Student: The target is an RNA-binding S4 domain-containing protein from Pseudomonadota.

Target sequence: MTGDRIDKWLWRSRALKTRSLAAAAVSNGRVRLNGARIDAPAKTVRAGDVVTVSLPERVLVWKVLEMGERRGPAAEARLLYEDMSPAVTAPTPREAPSPGARPTKQERRAMNRLLGRDGA

Starting binder: HLEEEKAELKRQYVALTKEFVAILDAAEANGDTSNEELFDEMYDAESELYDAVDAFEKAPKDDKKLKRRALKEMRKLIKEFRELIEEYKRRNQ

Backbone model:
């Protein structure tokens, strides 16, 4: 099966709302492909690949099933992936997430560059 | 100059996308599902705009014909995207 761009797949699967947000997530290093961090929004993905997306409150671990041809309804989007995310266990006492989880200026600037906000 | 026009059109695209995301967030907060077909058109327009900008940026620097074609597509899609956003605003005043 031929592949397609990961930014299109992330958008068609509804992992991210817009093409520009999907591309920004990849560029900002929030996406892994088969365990390896990637930074090119045009990186090819194929059926069988495992995509990891770091979101502010959760991590998605989705196996690619199909490329799709459009961003369709939610039921259609669910057909593009198999959810392999870890099961959520009851919260246990553990160290809070590390301090410094705030978005950095570099992360915000990378988003702005993708969207054209760094023009002069 | 082609680069100057592209920069201006990209600024408009960014502004329209911000409006779109705000619209989506408000609809989600209100549980409003009455504009799904219009939202689908907006999603598609944003995706095509992204591709048109990418096509301009990947065009060979000396291929002015290809760059002009990408700009024409960007202008068309910005107009369509703006019209969809204005349609939403009219329906939901």
């Amino acid at each position: 099966m031929t592949g397609d761009r990961i930014d299109k797949w992330l958008w068609r699967s509804r992992a991210l709302k817009t093409r520009s947000l999907a591309a920004a997530a990849v560029s900002n290093g929030r996406v892994r492909l088969n365990g390896a961090r990637i930074d090119a929004p045009a990186k090819t993905v194929r059926a069988g690949d495992v995509v990891t997306v770091s979101l502010p409150e959760r991590v998605l671990v989705w196996k690619v099933l199909e490329m799709g041809e459009r961003r369709g309804p939610a039921a259609e989007a669910r057909l593009l992936y198999e959810d392999m995310s870890p099961a959520v266990t009851a919260p246990t006492p553990r160290e809070a997430p590390s301090p410094g989880a705030r978005p950095t200026k570099q992360e915000r600037r990378a988003m702005n560059r993708l969207l054209g906000r760094d023009g002069a | 100059h082609l680069e100057e026009e592209k920069a201006e059109l990209k600024r408009q695209y960014v502004a329209l996308t911000k409006e779109f995301v705000a619209i989506l967030d408000a609809a989600e907060a209100n549980g409003d599902t009455s504009n799904e077909e219009l939202f689908d058109e907006m999603y598609d327009a944003e995706s095509e705009l992204y591709d048109a900008v990418d096509a301009f940026e990947k065009a060979p620097k000396d291929d002015k014909k290809l760059k002009r074609r990408a700009l024409k597509e960007m202008r068309k899609l910005i107009k369509e995207f703006r019209e969809l956003i204005e349609e939403y605003k009219r329906r939901n005043q």

Tutor: All structures and binding outcomes here are computed predictions, not measurements.

Student: Round one makes Thr17Val and Asp25Asn in the binder's first helix. Thr17 grazes target Ser20, and Asp25 forms a salt bridge with target Lys17. What happens?

Tutor: Predicted affinity rises, making this the current lead. Val17 packs against target Met111, Asn25 hydrogen-bonds to target Lys17, and binder Phe20 gains contact with target Thr18. Extra nonpolar contact may help, though neither edit is isolated.

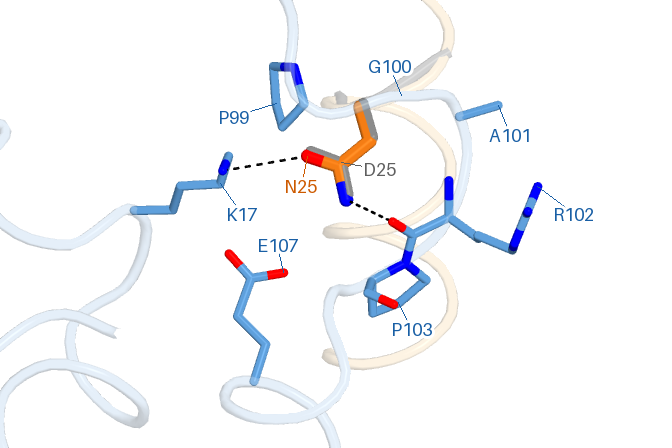
Asp25Asn near target Lys17, with the old binder overlaid on the new pose; old side chains are gray, new ones orange and target residues blue. The close-ups each come from a single predicted structure, whose polar contacts are dashed; the discussion ignores those that don't recur across predictions.

Student: Next come Lys10Tyr and, in the second helix, Glu46Tyr. Lys10 hydrogen-bonds to the backbone of target Leu114. Glu46 lies against target Thr18 and Arg19, hydrogen-bonding to the Arg19 and Ser20 backbone and the Ser20 side chain.

Tutor: Predicted affinity falls sharply, with no reliable pose, so both are dropped. A bulky ring probably cannot reproduce the carboxylate's hydrogen bonds, but Tyr10 could also be responsible.

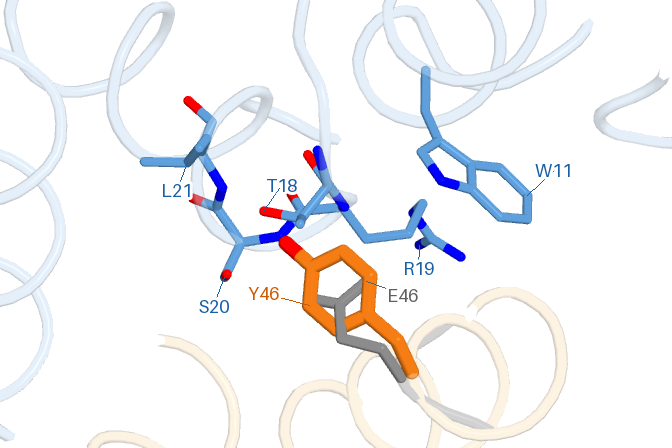
Glu46Tyr overlaid on the earlier pose, beside target Thr18, Arg19 and Ser20.

Student: What about Ala26Glu with Ser47Asp? Ala26, in the first helix, has no lasting target contact. Ser47 rests against target Trp11 and Arg19, hydrogen-bonding to the latter.

Tutor: They bring a steep fall in predicted affinity and leave the binder's placement uncertain. Aspartate might seem to suit arginine, but a charge may be costly so close to tryptophan. Glu26 remains a possible cause.

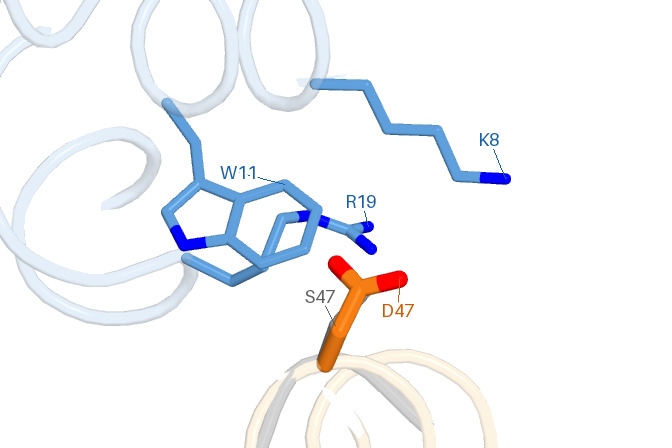
Ser47Asp on the earlier pose, with target Lys8, Trp11 and Arg19.

Student: And Asn25Met with Ala29Thr? Asn25 hydrogen-bonds to target Lys17, while Ala29, a turn further along, makes no steady contact.

Tutor: Predicted affinity holds about level, and the current lead stays. Met25 packs against target Lys17, and Thr29 remains unengaged. Contact with lysine's carbon chain may substitute for the hydrogen bond.

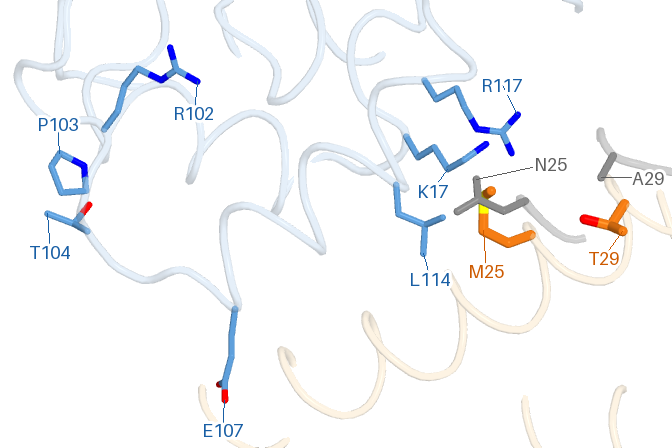
Asn25Met and Ala29Thr, with target Lys17, Arg102 and Glu107.

Student: Round five pairs Asn25Val with Glu46Gln, changing the partners of target Lys17 and of target Arg19 and Ser20.

Tutor: Predicted affinity falls a long way, and no dependable pose emerges. Glutamine keeps glutamate's size but loses its charge, suggesting the charge matters. Valine's poor helix propensity could contribute too.

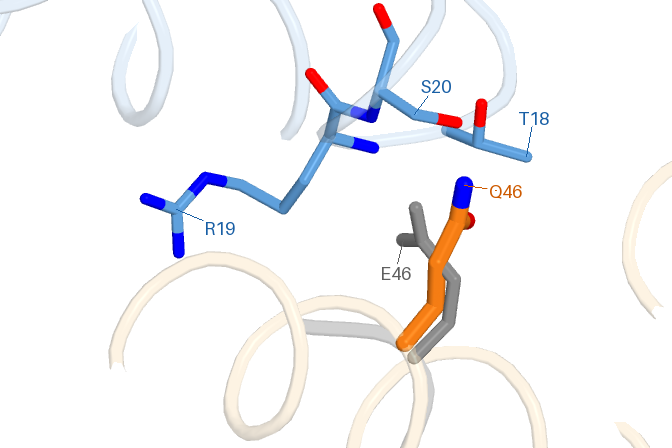
Glu46Gln placed on the earlier pose, near target Thr18, Arg19 and Ser20.

Student: How about Val14Leu and Asp51Tyr? Val14, in the first helix, packs against target Met111 and Leu115. Asp51, in the second, forms salt bridges with target Lys8 and Arg19.

Tutor: The fall in predicted affinity is large, with no trustworthy pose. Tyrosine cannot make those salt bridges, and leucine may crowd its neighbours; either could explain it.

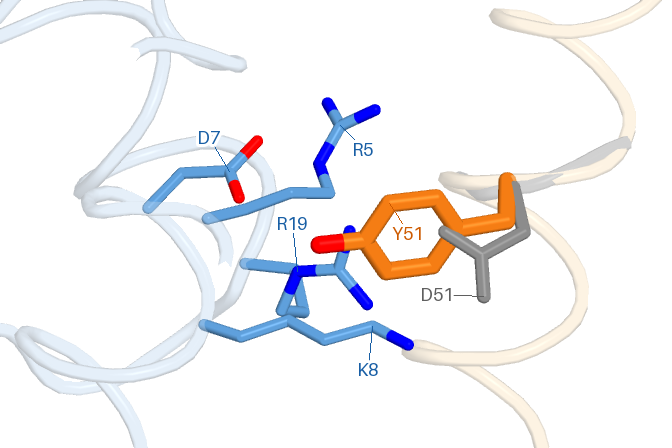
Asp51Tyr overlaid on the earlier pose, with target Lys8 and Arg19.

Student: Now Ala22Trp accompanies Glu46Tyr. Ala22, in the first helix, has no stable target contact; Glu46 still holds target Arg19 and Ser20.

Tutor: Again predicted affinity falls heavily and the pose is unresolved. Seeing this with two different companion edits points toward Tyr46, without clearing the bulky Trp22.

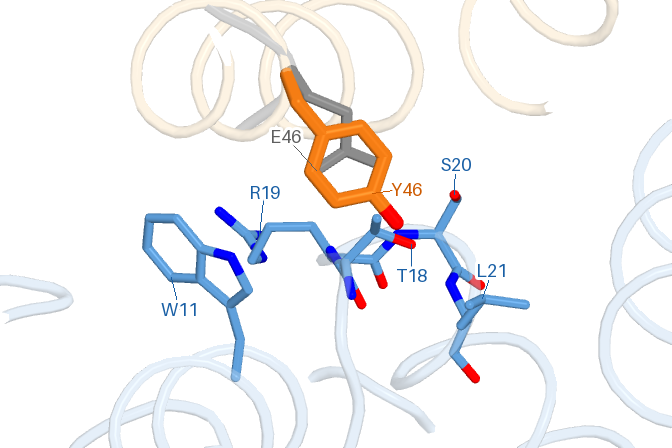
Glu46Tyr on the earlier pose, among target Trp11, Arg19 and Ser20.

Student: What do Tyr13Ile and Tyr50Trp do? Tyr13, in the first helix, only brushes target Ser20. Tyr50, in the second, lies against target Arg19, Ser20 and Ala23.

Tutor: Predicted affinity falls steeply, leaving no credible pose. Tryptophan may be too large for that surface, although losing the ring at 13 could also matter.

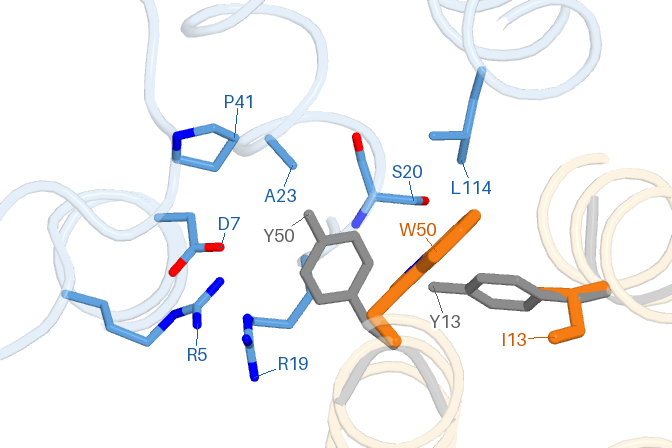
Tyr50Trp and Tyr13Ile on the earlier pose, with target Arg19, Ser20 and Ala23.

Student: Round nine combines Ala29Val, at a position without steady contact, with Glu46Asn, at the hydrogen bonds to target Arg19 and Ser20.

Tutor: There is a large fall in predicted affinity and no settled pose. Position 29 tolerated similarly shaped threonine, so I suspect the neutral amide at 46.

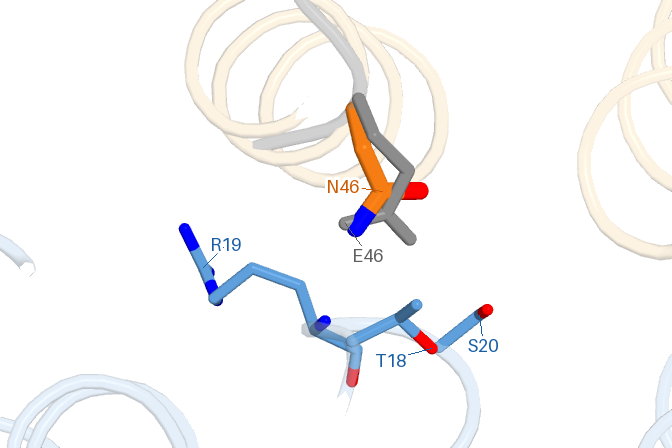
Glu46Asn laid on the earlier pose, beside target Thr18, Arg19 and Ser20.

Student: What about Lys18Leu alone? This first-helix lysine packs against target Met111 and hydrogen-bonds to target Asn112.

Tutor: Predicted affinity rises, and Leu18 joins the current lead. It packs against target Pro103, Arg108 and Met111. Binder Val21 and Asn25 also gain contacts with target Glu107, and binder Ala22 with target Arg102. Leucine probably suits these nonpolar surfaces while removing a positive charge near Arg108.

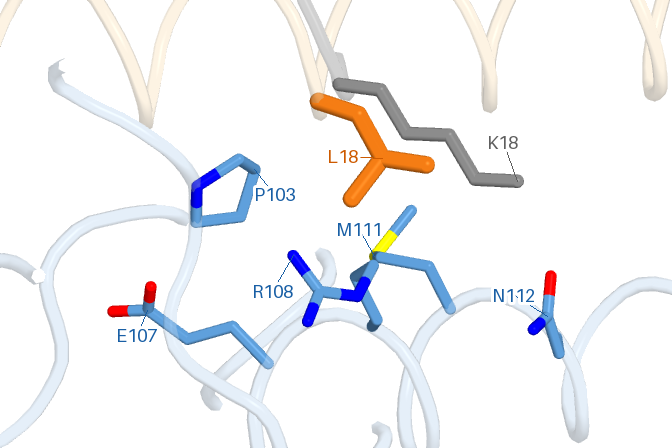
Lys18Leu with target Pro103, Arg108, Met111 and Asn112.

Student: Then come Val17Pro and Glu46Asp. Val17 packs against target Met111; Glu46 touches target Thr18 and bonds to Arg19 and Ser20.

Tutor: Up goes predicted affinity, and both edits enter the current lead. Asp46 keeps the hydrogen bonds, while Pro17 only skims target Ser20, Met111 and Leu115. The pose shifts: binder Val21 trades target Glu107 for Leu21, and binder Tyr43 reaches target Thr18. Binder Lys10 loses its bond to target Leu114, and binder Val14 leaves target Met111. A shorter carboxylate may seat the binder better, but proline could also reshape the first helix.

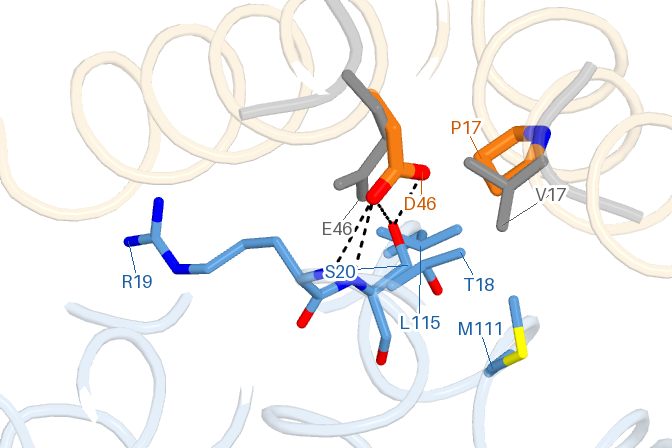
Glu46Asp and Val17Pro, with target Arg19, Ser20, Met111 and Leu115.

Student: How do Leu24Tyr and Glu57Asp fare? Leu24, in the first helix, lightly touches target Lys17 and Thr18. Glu57, in the second, sits near the like-charged target Asp118.

Tutor: Predicted affinity falls greatly, so neither is kept. Tyr24 packs against target Lys17, and Asp57 has no persistent contact. These contacts do not explain the loss.

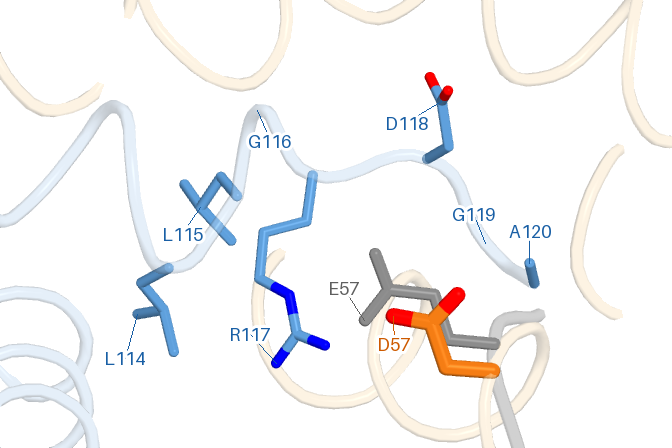
Glu57Asp near target Arg117 and Asp118.

Student: Round thirteen makes Lys10Leu and Asp46Ser. Lys10 now just grazes target Asn112 and Gly116, while Asp46 bonds to target Arg19 and Ser20.

Tutor: Predicted affinity falls sharply, and the binder finds no reliable position. Serine is short and uncharged, so the result fits a need for carboxylate at 46, though Leu10 is not excluded.

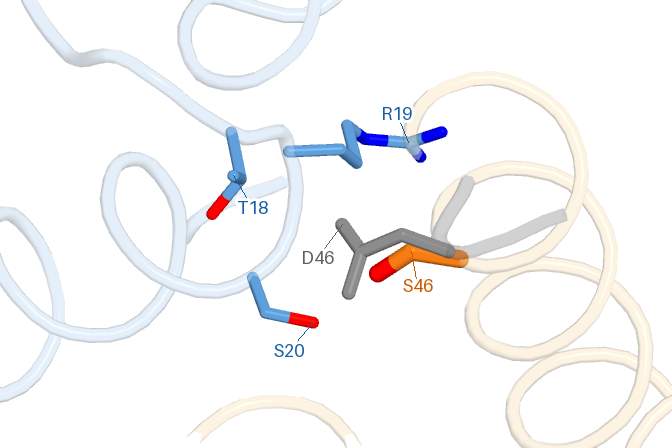
Asp46Ser on the earlier pose, with target Thr18, Arg19 and Ser20.

Student: And Asn25Leu by itself? Asn25 now hydrogen-bonds to target Lys17 and to the backbone of target Ala101, which it also packs against.

Tutor: Predicted affinity is essentially unchanged, and the current lead keeps asparagine. The pose shifts, leaving Leu25 without steady contact. Those hydrogen bonds appear dispensable.

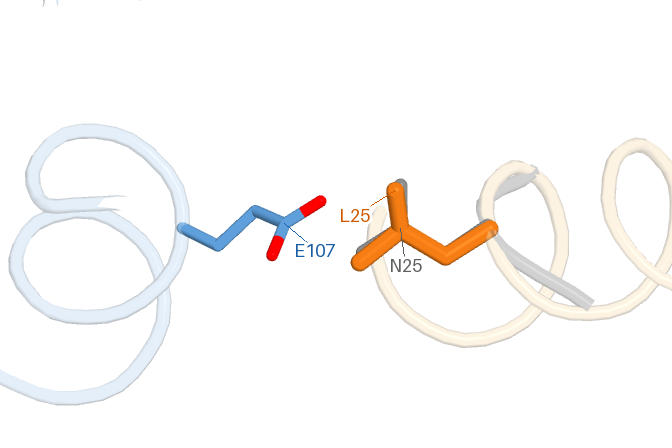
Asn25Leu and target Glu107, with the old binder overlaid on the new pose.

Student: What about Lys10Ala with Tyr13Arg? Lys10 brushes target Asn112 and Gly116; Tyr13 now packs against target Leu115 and hydrogen-bonds to its backbone.

Tutor: Predicted affinity stays much the same, so the current lead stands. Ala10 has no steady contact, while Arg13 preserves the backbone bond. In this pose, neither the lysine nor the ring seems essential.

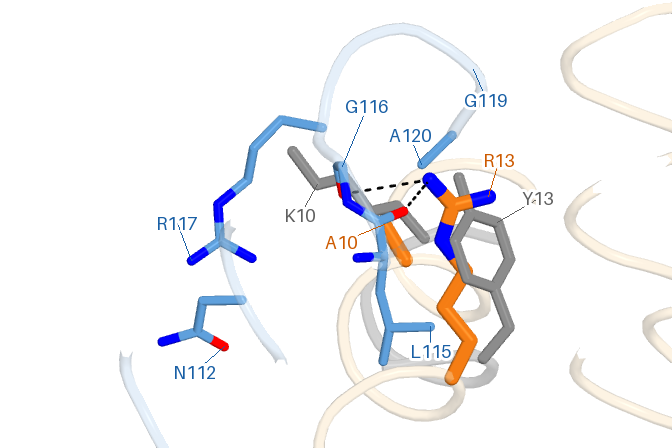
Tyr13Arg and Lys10Ala, with target Asn112, Leu115 and Gly116.

Student: Round sixteen pairs Pro17Val with Tyr43Glu. Pro17 skims target Ser20, Met111 and Leu115. Tyr43, in the second helix, packs against target Thr18 and Arg71, hydrogen-bonding to the latter.

Tutor: Predicted affinity falls, and both are left out. Val17 regains target Met111, while Glu43 touches target Thr18, hydrogen-bonds to Trp11 and forms a salt bridge with Arg71. As the pose shifts, binder Ala7 reaches target Asp118, and binder Lys10 contacts target Leu114 and Leu115. The added contacts do not explain the fall; perhaps glutamate is costly to shield from water, or proline supported a better pose.

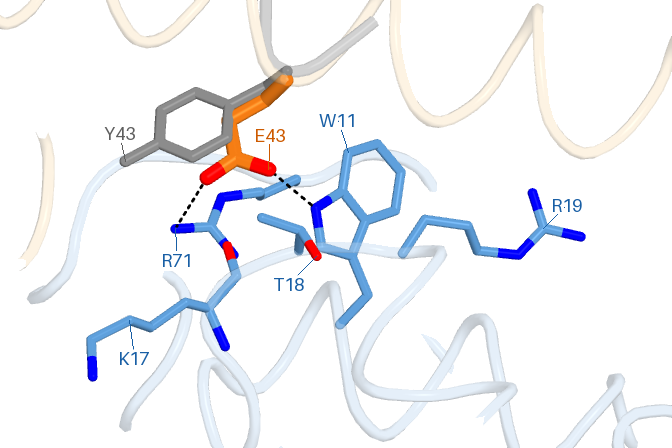
Tyr43Glu with target Trp11, Thr18 and Arg71.

Student: Which design comes out best overall?

Tutor: The round eleven design, carrying Thr17Pro, Lys18Leu, Asp25Asn and Glu46Asp relative to the start. Its predicted affinity is far higher, and its interface is modelled with confidence.

Final binder: HLEEEKAELKRQYVALPLEFVAILNAAEANGDTSNEELFDEMYDADSELYDAVDAFEKAPKDDKKLKRRALKEMRKLIKEFRELIEEYKRRNQ

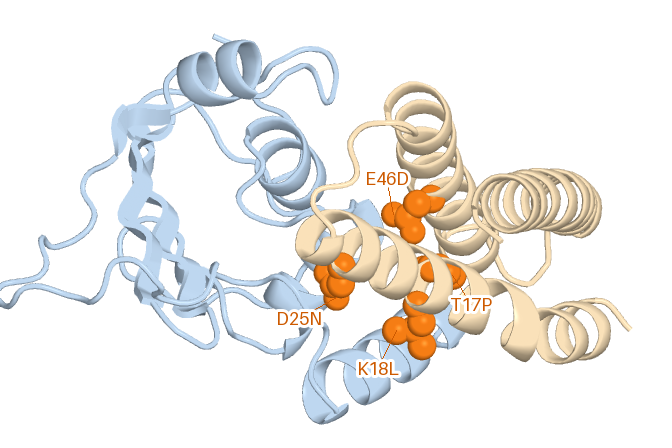
The whole final complex, target pale blue and binder pale orange, with side chains that differ from the start as orange spheres.

Student: So what does this target want from a binder?

Tutor: The predictions favor a carboxylate at binder position 46, hydrogen-bonding to target Arg19 and Ser20, with aspartate in the best design. Around it, they favor keeping small, polar Ser47 against target Trp11 and Arg19, acidic Asp51 by Arg19, and aromatic Tyr43 and Tyr50 against target Arg71 and Ala23 respectively. All that evidence comes from paired edits. Binder Glu28 and Asp54 add salt bridges to target Lys17 and Arg5, but were never varied.

On the first helix, the predictions favor nonpolar side chains, most clearly Leu18 against target Arg108 and Met111. Binder Val14 meets target Leu115, and binder Phe20 and Val21 meet target Thr18 and Leu21. Positions 10, 13 and 25 tolerate some substitutions. The predictions advise against neutral residues at 46 and, more tentatively, acids at 43 or 47 and larger aromatic side chains at 24, 50 or 51.